A tyrosine on one helix of the target, a DUF5678 domain-containing protein, sat at the heart of this nanobody's binding site, flanked by a glutamate and an arginine. All structures and binding outcomes here were computed, and none was measured experimentally.

Target sequence: MALASIKLPQETLNDLGQMANSVGANPSELADKAIRQYLRREAEKKIAREEAVFQTQHGELLERYNSQFIAMHQGQVVDHDQDELALYLRIRKQYPSIGILIKQVTSEPEIVWHVHSPRMEND

Starting nanobody sequence: QLQLVESGGGLVQAGGSLRLSCTASGSLYFMGWFRQGPGKEREFVASIFPDSGRIYYVDSVKGRFTISRDNAKNTLYLQMNSLKSEDTAVYYCAADDPGTYNSGIHWGKGTRVTVSS

A model of the two together, with the target as the first chain:
């Protein structure tokens, strides 16, 4: 069921109006931007959690899936394949709208702190 | 917010060339081209997985099509050479940014390629 409208507490609406006025912005546009930023941060946190689990479990994953691609969801391997494209397309059929980490399991764990984020560019 | 803007389609004679482009911003996990010919289902054509740089093609276009990405411009390209009538289709840019809440494959509107004999 799609959302048509959302009621917010009057205190929240007042705060939004004050902020919009102080920065010269349209309140609806400011709210849309804030919600999109929140949703993006939550999606990025999910992938980061999956990456952290991958790094923590790397030794065990290497013993089972060496040179294969794995798909991680909610901290667990939910699928794997030697063929990256086949795995990716199968995963997107099964999980069409949720972030899933797909990585190749190699002897060298990748460094997770490498910053590649549009959020950094949008500050 | 993943935005896909395609261009480069058109009418071309068999044996000719076209270059498609698609601008997509974000930390993309997957970028690719799919196509849908008359009366057919949408099919995979080519992809890049940006983190690894790995590239994949459907067999029918290997040697004729080249996918590439300009990271500085956030632009995906498909160079299509030696075009055949069976390449006639609407070509869709596809991208997947796991950092969006509505993660998954997002599609452009498509650009029409018509190959005349």
């Amino acid at each position: 069921m799609a959302l048509a409208s959302i009621k917010l507490p009057q205190e929240t609406l007042n705060d939004l109006g004050q902020m919009a006025n102080s920065v010269g912005a349209n309140p609806s546009e400011l709210a849309d931007k804030a919600i999109r930023q929140y949703l993006r941060r939550e999606a990025e946190k999910k992938i980061a959690r999956e990456e952290a689990v991958f790094q923590t479990q790397h030794g065990e994953l290497l013993e089972r899936y060496n040179s294969q691609f794995i798909a991680m969801h909610q901290g667990q391997v939910v699928d794997h394949d030697q063929d990256e494209l086949a795995l990716y397309l199968r995963i997107r059929k099964q999980y069409p709208s949720i972030g899933i980490l797909i990585k190749q399991v190699t002897s060298e764990p990748e460094i997770v702190w490498h910053v590649h984020s549009p959020r950094m560019e949008n500050d | 917010q993943l935005q896909l803007v395609e261009s480069g389609g058109g009418l071309v004679q068999a044996g000719g060339s076209l270059r498609l482009s698609c601008t997509a911003s974000g930390s993309l996990y997957f970028m690719g081209w799919f196509r849908q010919g008359p009366g057919k289902e949408r099919e995979f054509v080519a992809s890049i997985f940006p983190d690894s740089g790995r590239i994949y093609y459907v067999d029918s276009v290997k040697g004729r099509f080249t996918i590439s990405r300009d990271n500085a411009k956030n632009t995906l390209y498909l160079q299509m050479n030696s075009l055949k009538s069976e390449d006639t289709a609407v070509y869709y840019c596809a991208a997947d940014d796991p950092g969006t809440y509505n993660s998954g494959i997002h599609w452009g509107k498509g650009t029409r390629v018509t190959v005349s004999s």

Each candidate was compared with its parent, the best design up to that point. Residues are numbered sequentially along each chain, without an antibody numbering scheme.

## Candidate 1: Phe49Leu

Phe49Leu was expected to be a weaker binder than the starting design. The binder's phenylalanine had rested against target Glu84, Leu85 and Tyr88, and with leucine no reliable pose emerged. A smaller, branched side chain probably covered this helix face less well than a flat ring.

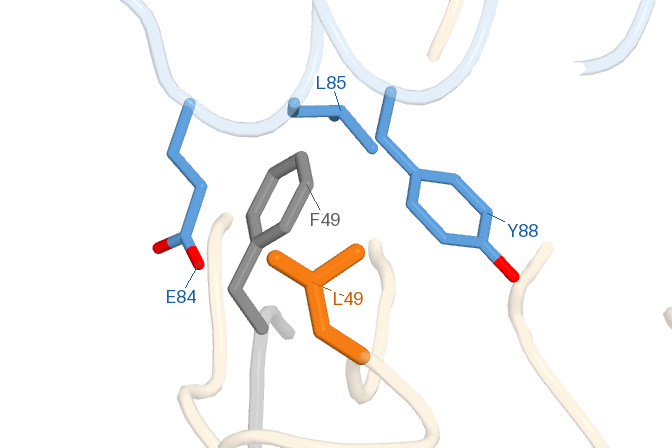
Phe49Leu, with the old side chain in gray, the new one in orange and target Glu84, Leu85 and Tyr88 in blue. Dashes in these pictures mark polar contacts in a single prediction; the text goes by what most predictions agree on, which may be fewer bonds.

## Candidate 2: Gly104Ile

With Gly104Ile, a weaker binder was expected. The glycine had only grazed target Arg92 and Pro96, yet the variant could not be placed with confidence, suggesting little room for a bulky side chain.

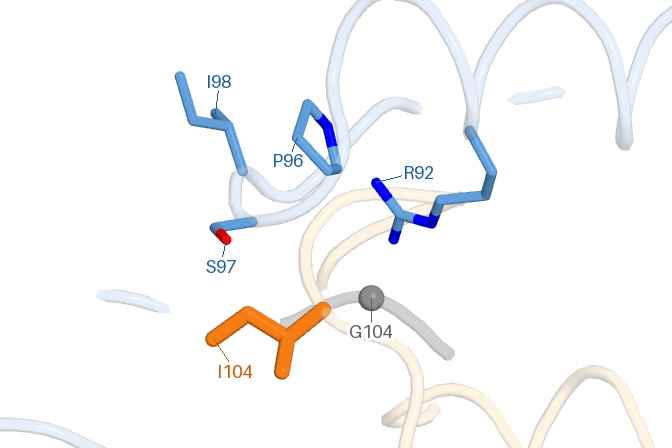
Gly104Ile laid onto the parent's pose, beside target Arg92, Pro96, Ser97 and Ile98.

## Candidate 3: Pro98Ile

Pro98Ile was expected to bind about as well as the parent, and was not kept. Proline had brushed target Ala43, while isoleucine found no lasting partner. The nanobody shifted, and its Tyr56 stopped packing against target Glu84.

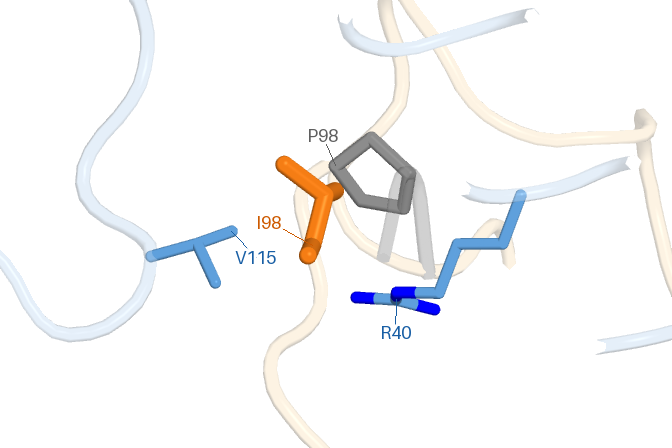
Pro98Ile near target Arg40 and Val115, with the parent laid onto the new pose.

## Candidate 4: Asp96Thr

Asp96Thr was expected to be a much weaker binder. The aspartate had packed against and hydrogen-bonded to target Tyr88 while forming a salt bridge with target Arg92. Neutral threonine cannot supply that charge pair, which may explain why no dependable pose was found.

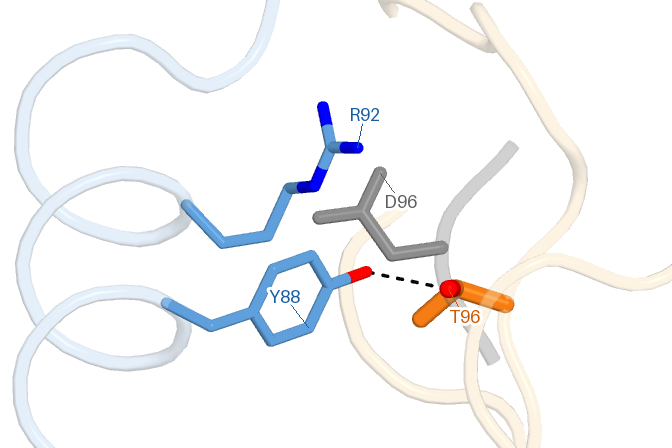
Asp96Thr beside target Tyr88 and Arg92.

## Candidate 5: Asp97Glu

The Asp97Glu substitution was expected to give a weaker binder. Both acids formed a salt bridge with target Arg40, but the pose moved and binder Tyr56 lost its packing against target Glu84. The extra methylene may have preserved the bridge at the expense of the fit elsewhere.

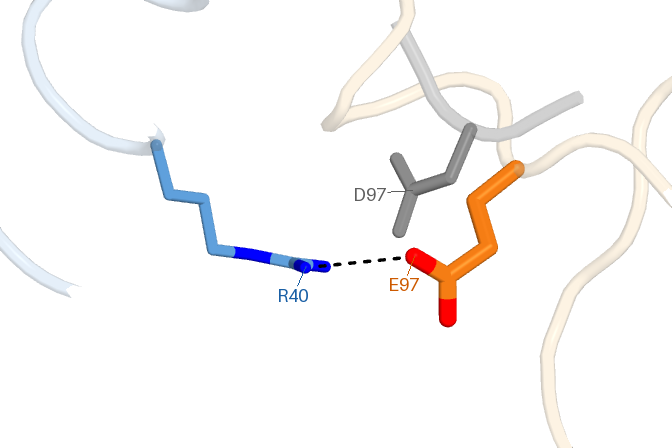
Asp97Glu beside target Arg40.

## Candidate 6: Thr100Gly

Thr100Gly was expected to be a stronger binder and became the parent. Threonine had skimmed target Arg40 and Ala43, and glycine made no steady contact, so the benefit probably came from letting the loop settle differently.

Binder Pro98 gained packing against target Arg92 and a backbone-to-backbone hydrogen bond with target Ile100, while binder Tyr29 gained a hydrogen bond to target Glu84. In exchange, binder Tyr56 let go of that glutamate, and binder Asp97 lost its salt bridge to target Arg40.

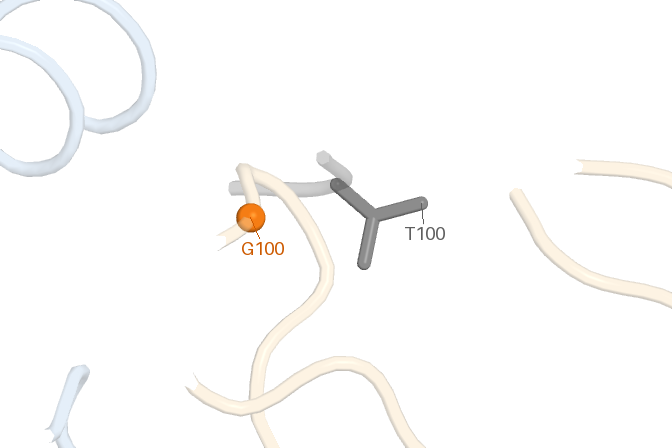
Thr100Gly, with the earlier parent laid onto the new pose and no target residue near enough to draw.

## Candidate 7: Tyr101Ala

Tyr101Ala left expected binding essentially unchanged, and the parent stayed. Tyrosine had lain against target Leu39 and Arg40, whereas alanine reached only Arg40. The ring's extra contact apparently added little.

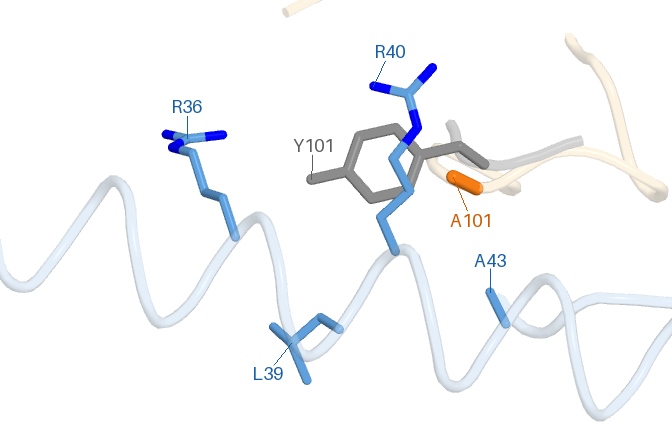
Tyr101Ala facing target Arg36, Leu39, Arg40 and Ala43.

## Candidate 8: Phe49His

A much weaker binder was expected from Phe49His. The packing against target Glu84, Leu85 and Tyr88 gave way to an uncertain pose. Histidine is flat but smaller and more polar, so together with leucine it suggested that this patch preferred a full hydrophobic ring.

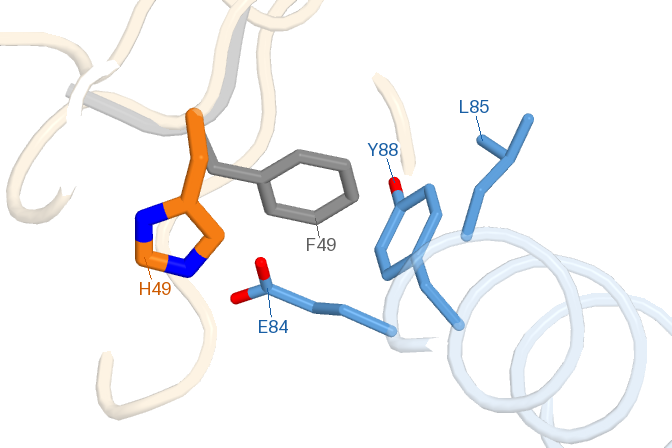
Phe49His laid onto the parent's pose, with target Glu84, Leu85 and Tyr88.

## Candidate 9: Pro98Thr

Pro98Thr was expected to be a comparable binder and was not adopted. Threonine only grazed target Arg92 and Gly99, giving up proline's packing and its backbone bond to target Ile100. Binder Ser103 also lost hydrogen bonds to target Arg92 and Ile98, perhaps offset by a restored bond from binder Tyr56 to target Glu84.

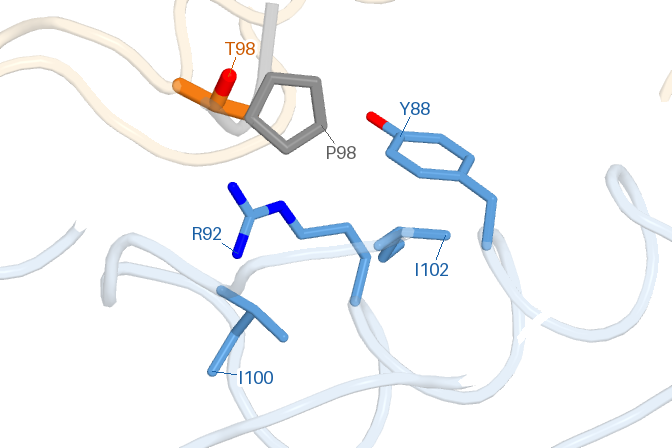
Pro98Thr among target Tyr88, Arg92, Ile100 and Ile102.

## Candidate 10: Asp51Leu

Little change in binding was expected from Asp51Leu, so the parent was retained. Aspartate had scarcely reached target Trp113, and leucine had no regular partner, consistent with a peripheral position. Binder Ser52 gained a hydrogen bond to target Glu84, while binder Arg54 left target Phe69.

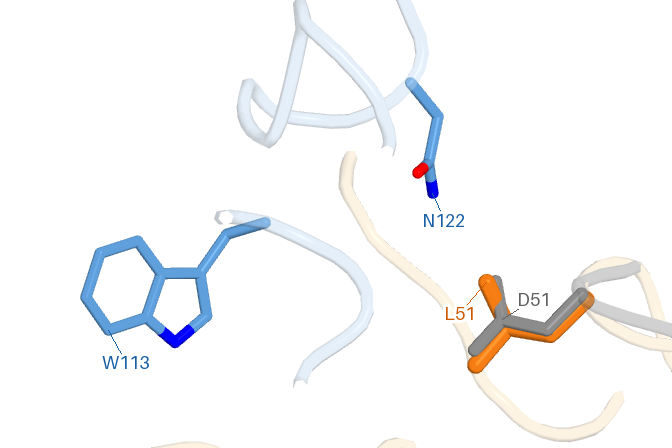
Asp51Leu near target Trp113 and Asn122.

## Candidate 11: Gly104Ala

Gly104Ala was expected to be a much weaker binder. Glycine had lain lightly against target Arg92, Pro96 and Ser97, while alanine grazed only Arg92 in a shifted pose. Despite gains at binder Gln1 and Tyr56, binder Pro98 lost its hold on target Arg92 and Ile100, and binder Tyr29 its bond to target Glu84. Even a methyl group seemed to disturb the loop.

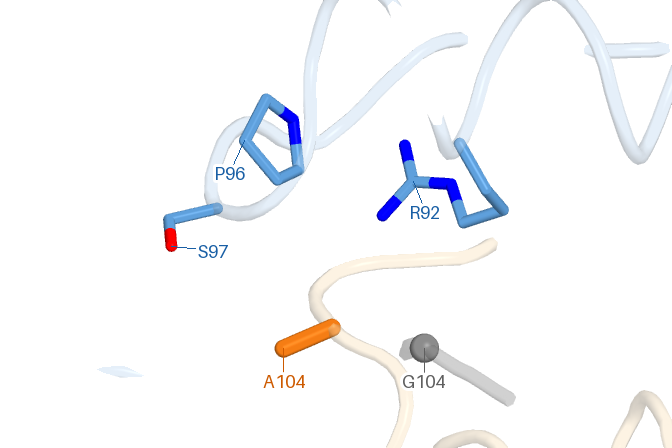
Gly104Ala beside target Arg92, Pro96 and Ser97.

## Candidate 12: Asp96Arg

The charge reversal Asp96Arg was expected to make a much weaker binder. Aspartate had engaged target Tyr88 and Arg92, but the variant had no trustworthy pose. A long, positive side chain probably crowded the site and repelled the target's arginine.

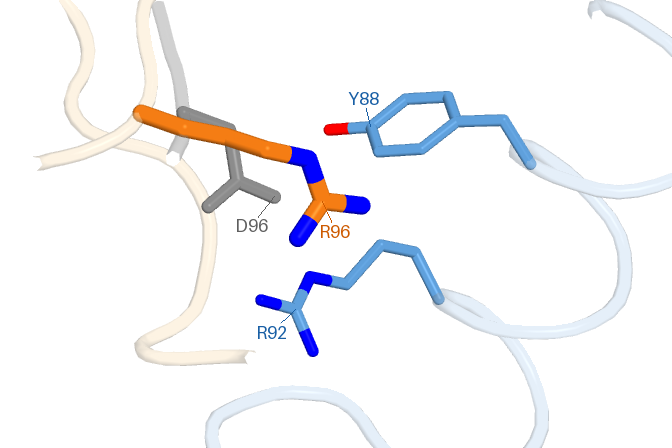
Asp96Arg laid onto the parent's pose, with target Tyr88 and Arg92.

## Candidate 13: Tyr101Phe

For Tyr101Phe, the expectation was a weaker binder. Packing against target Leu39 and Arg40 dwindled to glancing contact with Arg40 and Ala43. The pose shifted, adding polar contacts at binder Tyr56, Asp97 and Gly104 but losing those that binder Tyr29 and Pro98 had gained with Thr100Gly. Since alanine was tolerated, the missing hydroxyl alone could not explain this result.

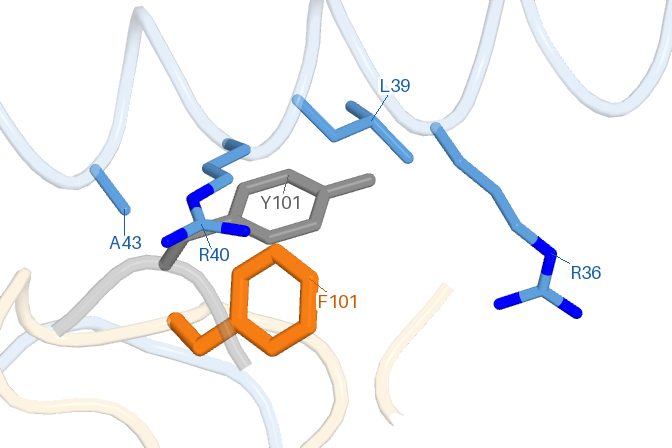
Tyr101Phe facing target Arg36, Leu39, Arg40 and Ala43.

## Candidate 14: Gly104Trp

The Gly104Trp candidate was expected to be a much weaker binder. Tryptophan settled against target Leu39, away from glycine's neighbors around target Pro96. In the altered pose, binder Tyr56 and Asp97 regained old contacts, but binder Pro98 lost target Arg92 and Ile100, and binder Tyr101 lost target Arg40. The large ring probably could not fit the parent's arrangement.

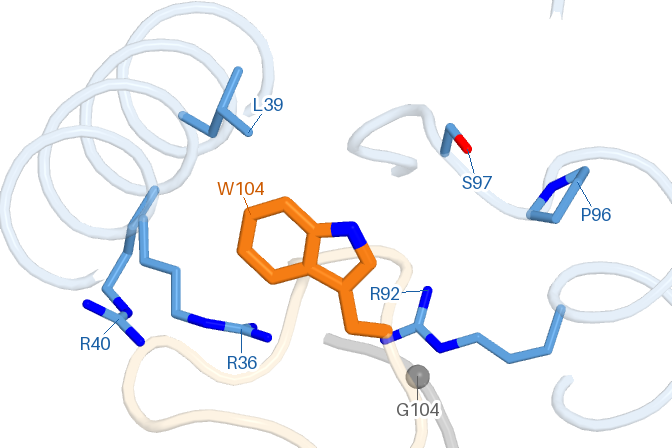
Gly104Trp with target Arg36, Leu39, Arg40, Arg92, Pro96 and Ser97.

## Candidate 15: Pro98Ile

Pro98Ile, now made on the Thr100Gly parent, was expected to be a stronger binder and was carried forward. Isoleucine kept the backbone bond to target Ile100 and traded proline's packing against target Arg92 for a hydrogen bond from its own backbone. Its side chain nestled against target Tyr88, Ile100 and Ile102, a hydrophobic patch suited to a branched hydrocarbon.

The same substitution had made no clear difference in the starting design. Thr100Gly had presumably brought this position within reach of the patch.

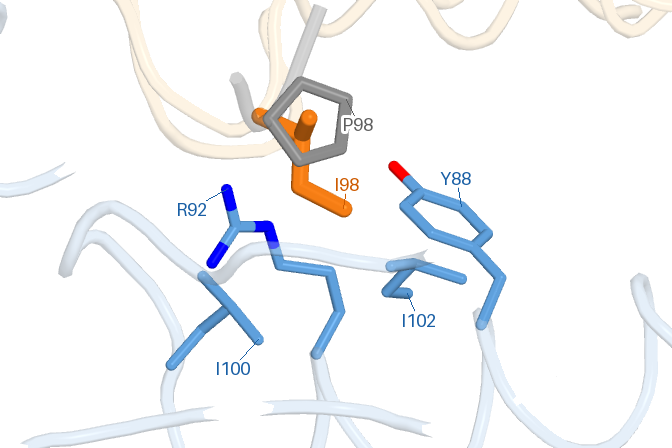
Pro98Ile among target Tyr88, Arg92, Ile100 and Ile102.

## Candidate 16: Asp96Tyr

Against the new parent, Asp96Tyr was expected to be a much weaker binder. With the aspartate's bonds to target Tyr88 and Arg92 removed, the nanobody again could not be placed reliably. Threonine, arginine and tyrosine together pointed to a need for the carboxylate.

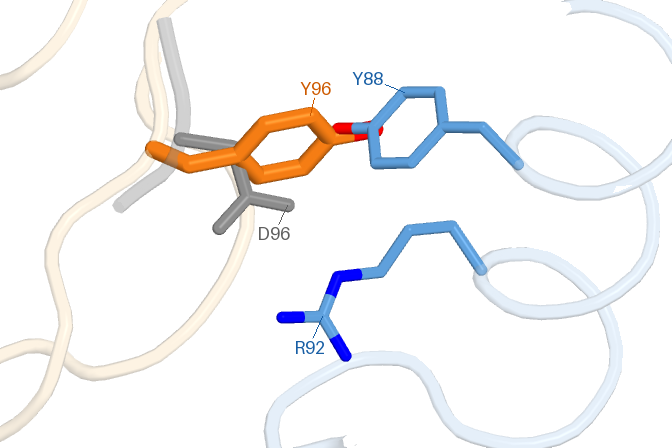
Asp96Tyr laid onto the parent's pose, beside target Tyr88 and Arg92.

## Candidate 17: Tyr29Gly

Tyr29Gly was expected to yield a much weaker binder. Tyrosine had hydrogen-bonded to target Glu84 and leaned on target Tyr88 and Ile102, none of which glycine replaced. The pose moved, and although binder Tyr56 recovered target Glu84, binder Ile98 lost its Tyr88 packing and both backbone hydrogen bonds. The ring likely helped hold those nearby contacts in place.

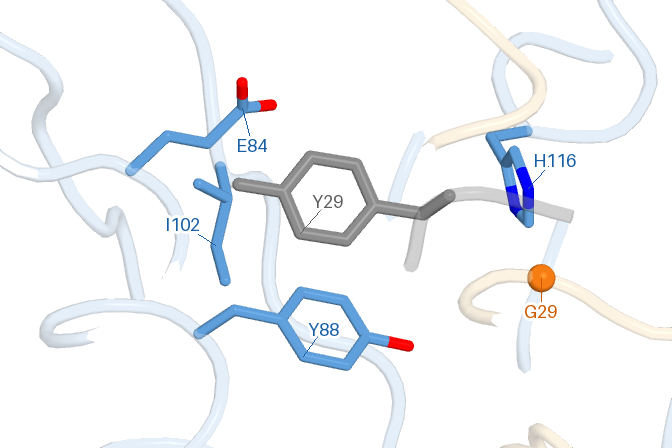
Tyr29Gly with target Glu84, Tyr88, Ile102 and His116.

## Candidate 18: Arg54Asn

With Arg54Asn, a stronger binder was expected, and the substitution was kept. Arginine had rested on target Phe69 and formed a salt bridge with target Glu84, while asparagine simply hydrogen-bonded to that glutamate. Binder Ser52 took over packing against Phe69, and binder Tyr56 packed against Glu84 and bonded to its backbone. The shorter side chain may have let these neighbors move closer.

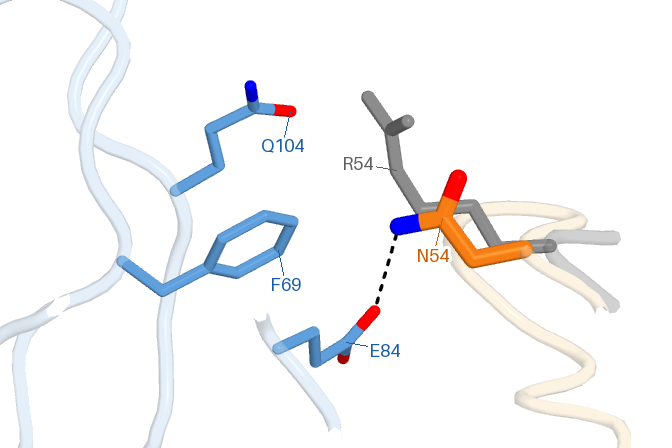
Arg54Asn beside target Phe69, Glu84 and Gln104.

## What the predictions favored

The best design overall was Arg54Asn/Pro98Ile/Thr100Gly. It was expected to be a much stronger binder than the start, though its interface was modelled with only moderate confidence.

Final sequence: QLQLVESGGGLVQAGGSLRLSCTASGSLYFMGWFRQGPGKEREFVASIFPDSGNIYYVDSVKGRFTISRDNAKNTLYLQMNSLKSEDTAVYYCAADDIGGYNSGIHWGKGTRVTVSS

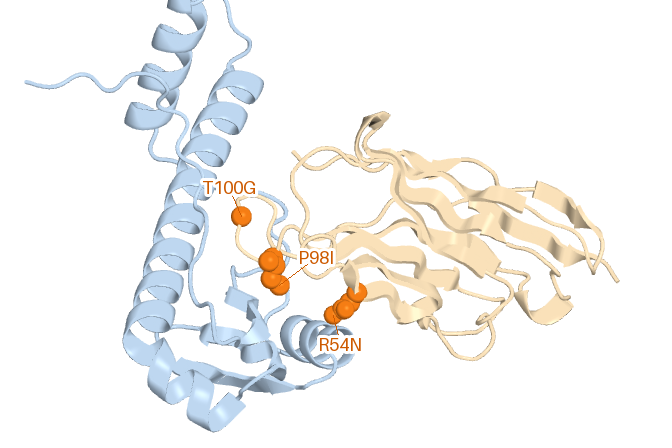
The final complex, with the target in pale blue, the binder in pale orange and the Arg54Asn/Pro98Ile/Thr100Gly substitutions as orange spheres.

The predictions favored surrounding target Tyr88 with hydrophobic side chains: the binder's aromatic Tyr29, Phe30 and Phe49, and its Ile98, which also reached target Ile100 and Ile102. They favored aspartate at binder position 96 to link target Tyr88 and Arg92. Around target Glu84, the preferred design offered neutral hydrogen-bond donors at binder positions 29, 52, 54 and 56.

Glycine was favored at binder positions 100 and 104, probably for loop shape and clearance, whereas position 51 tolerated leucine and position 101 tolerated alanine. The binder changes to avoid, by these predictions, were removing the acid at 96, adding a side chain at 104, stripping the ring from 29, and putting a smaller or more polar residue at 49. Even the conservative Asp97Glu and Tyr101Phe shifted the pose and were disfavored.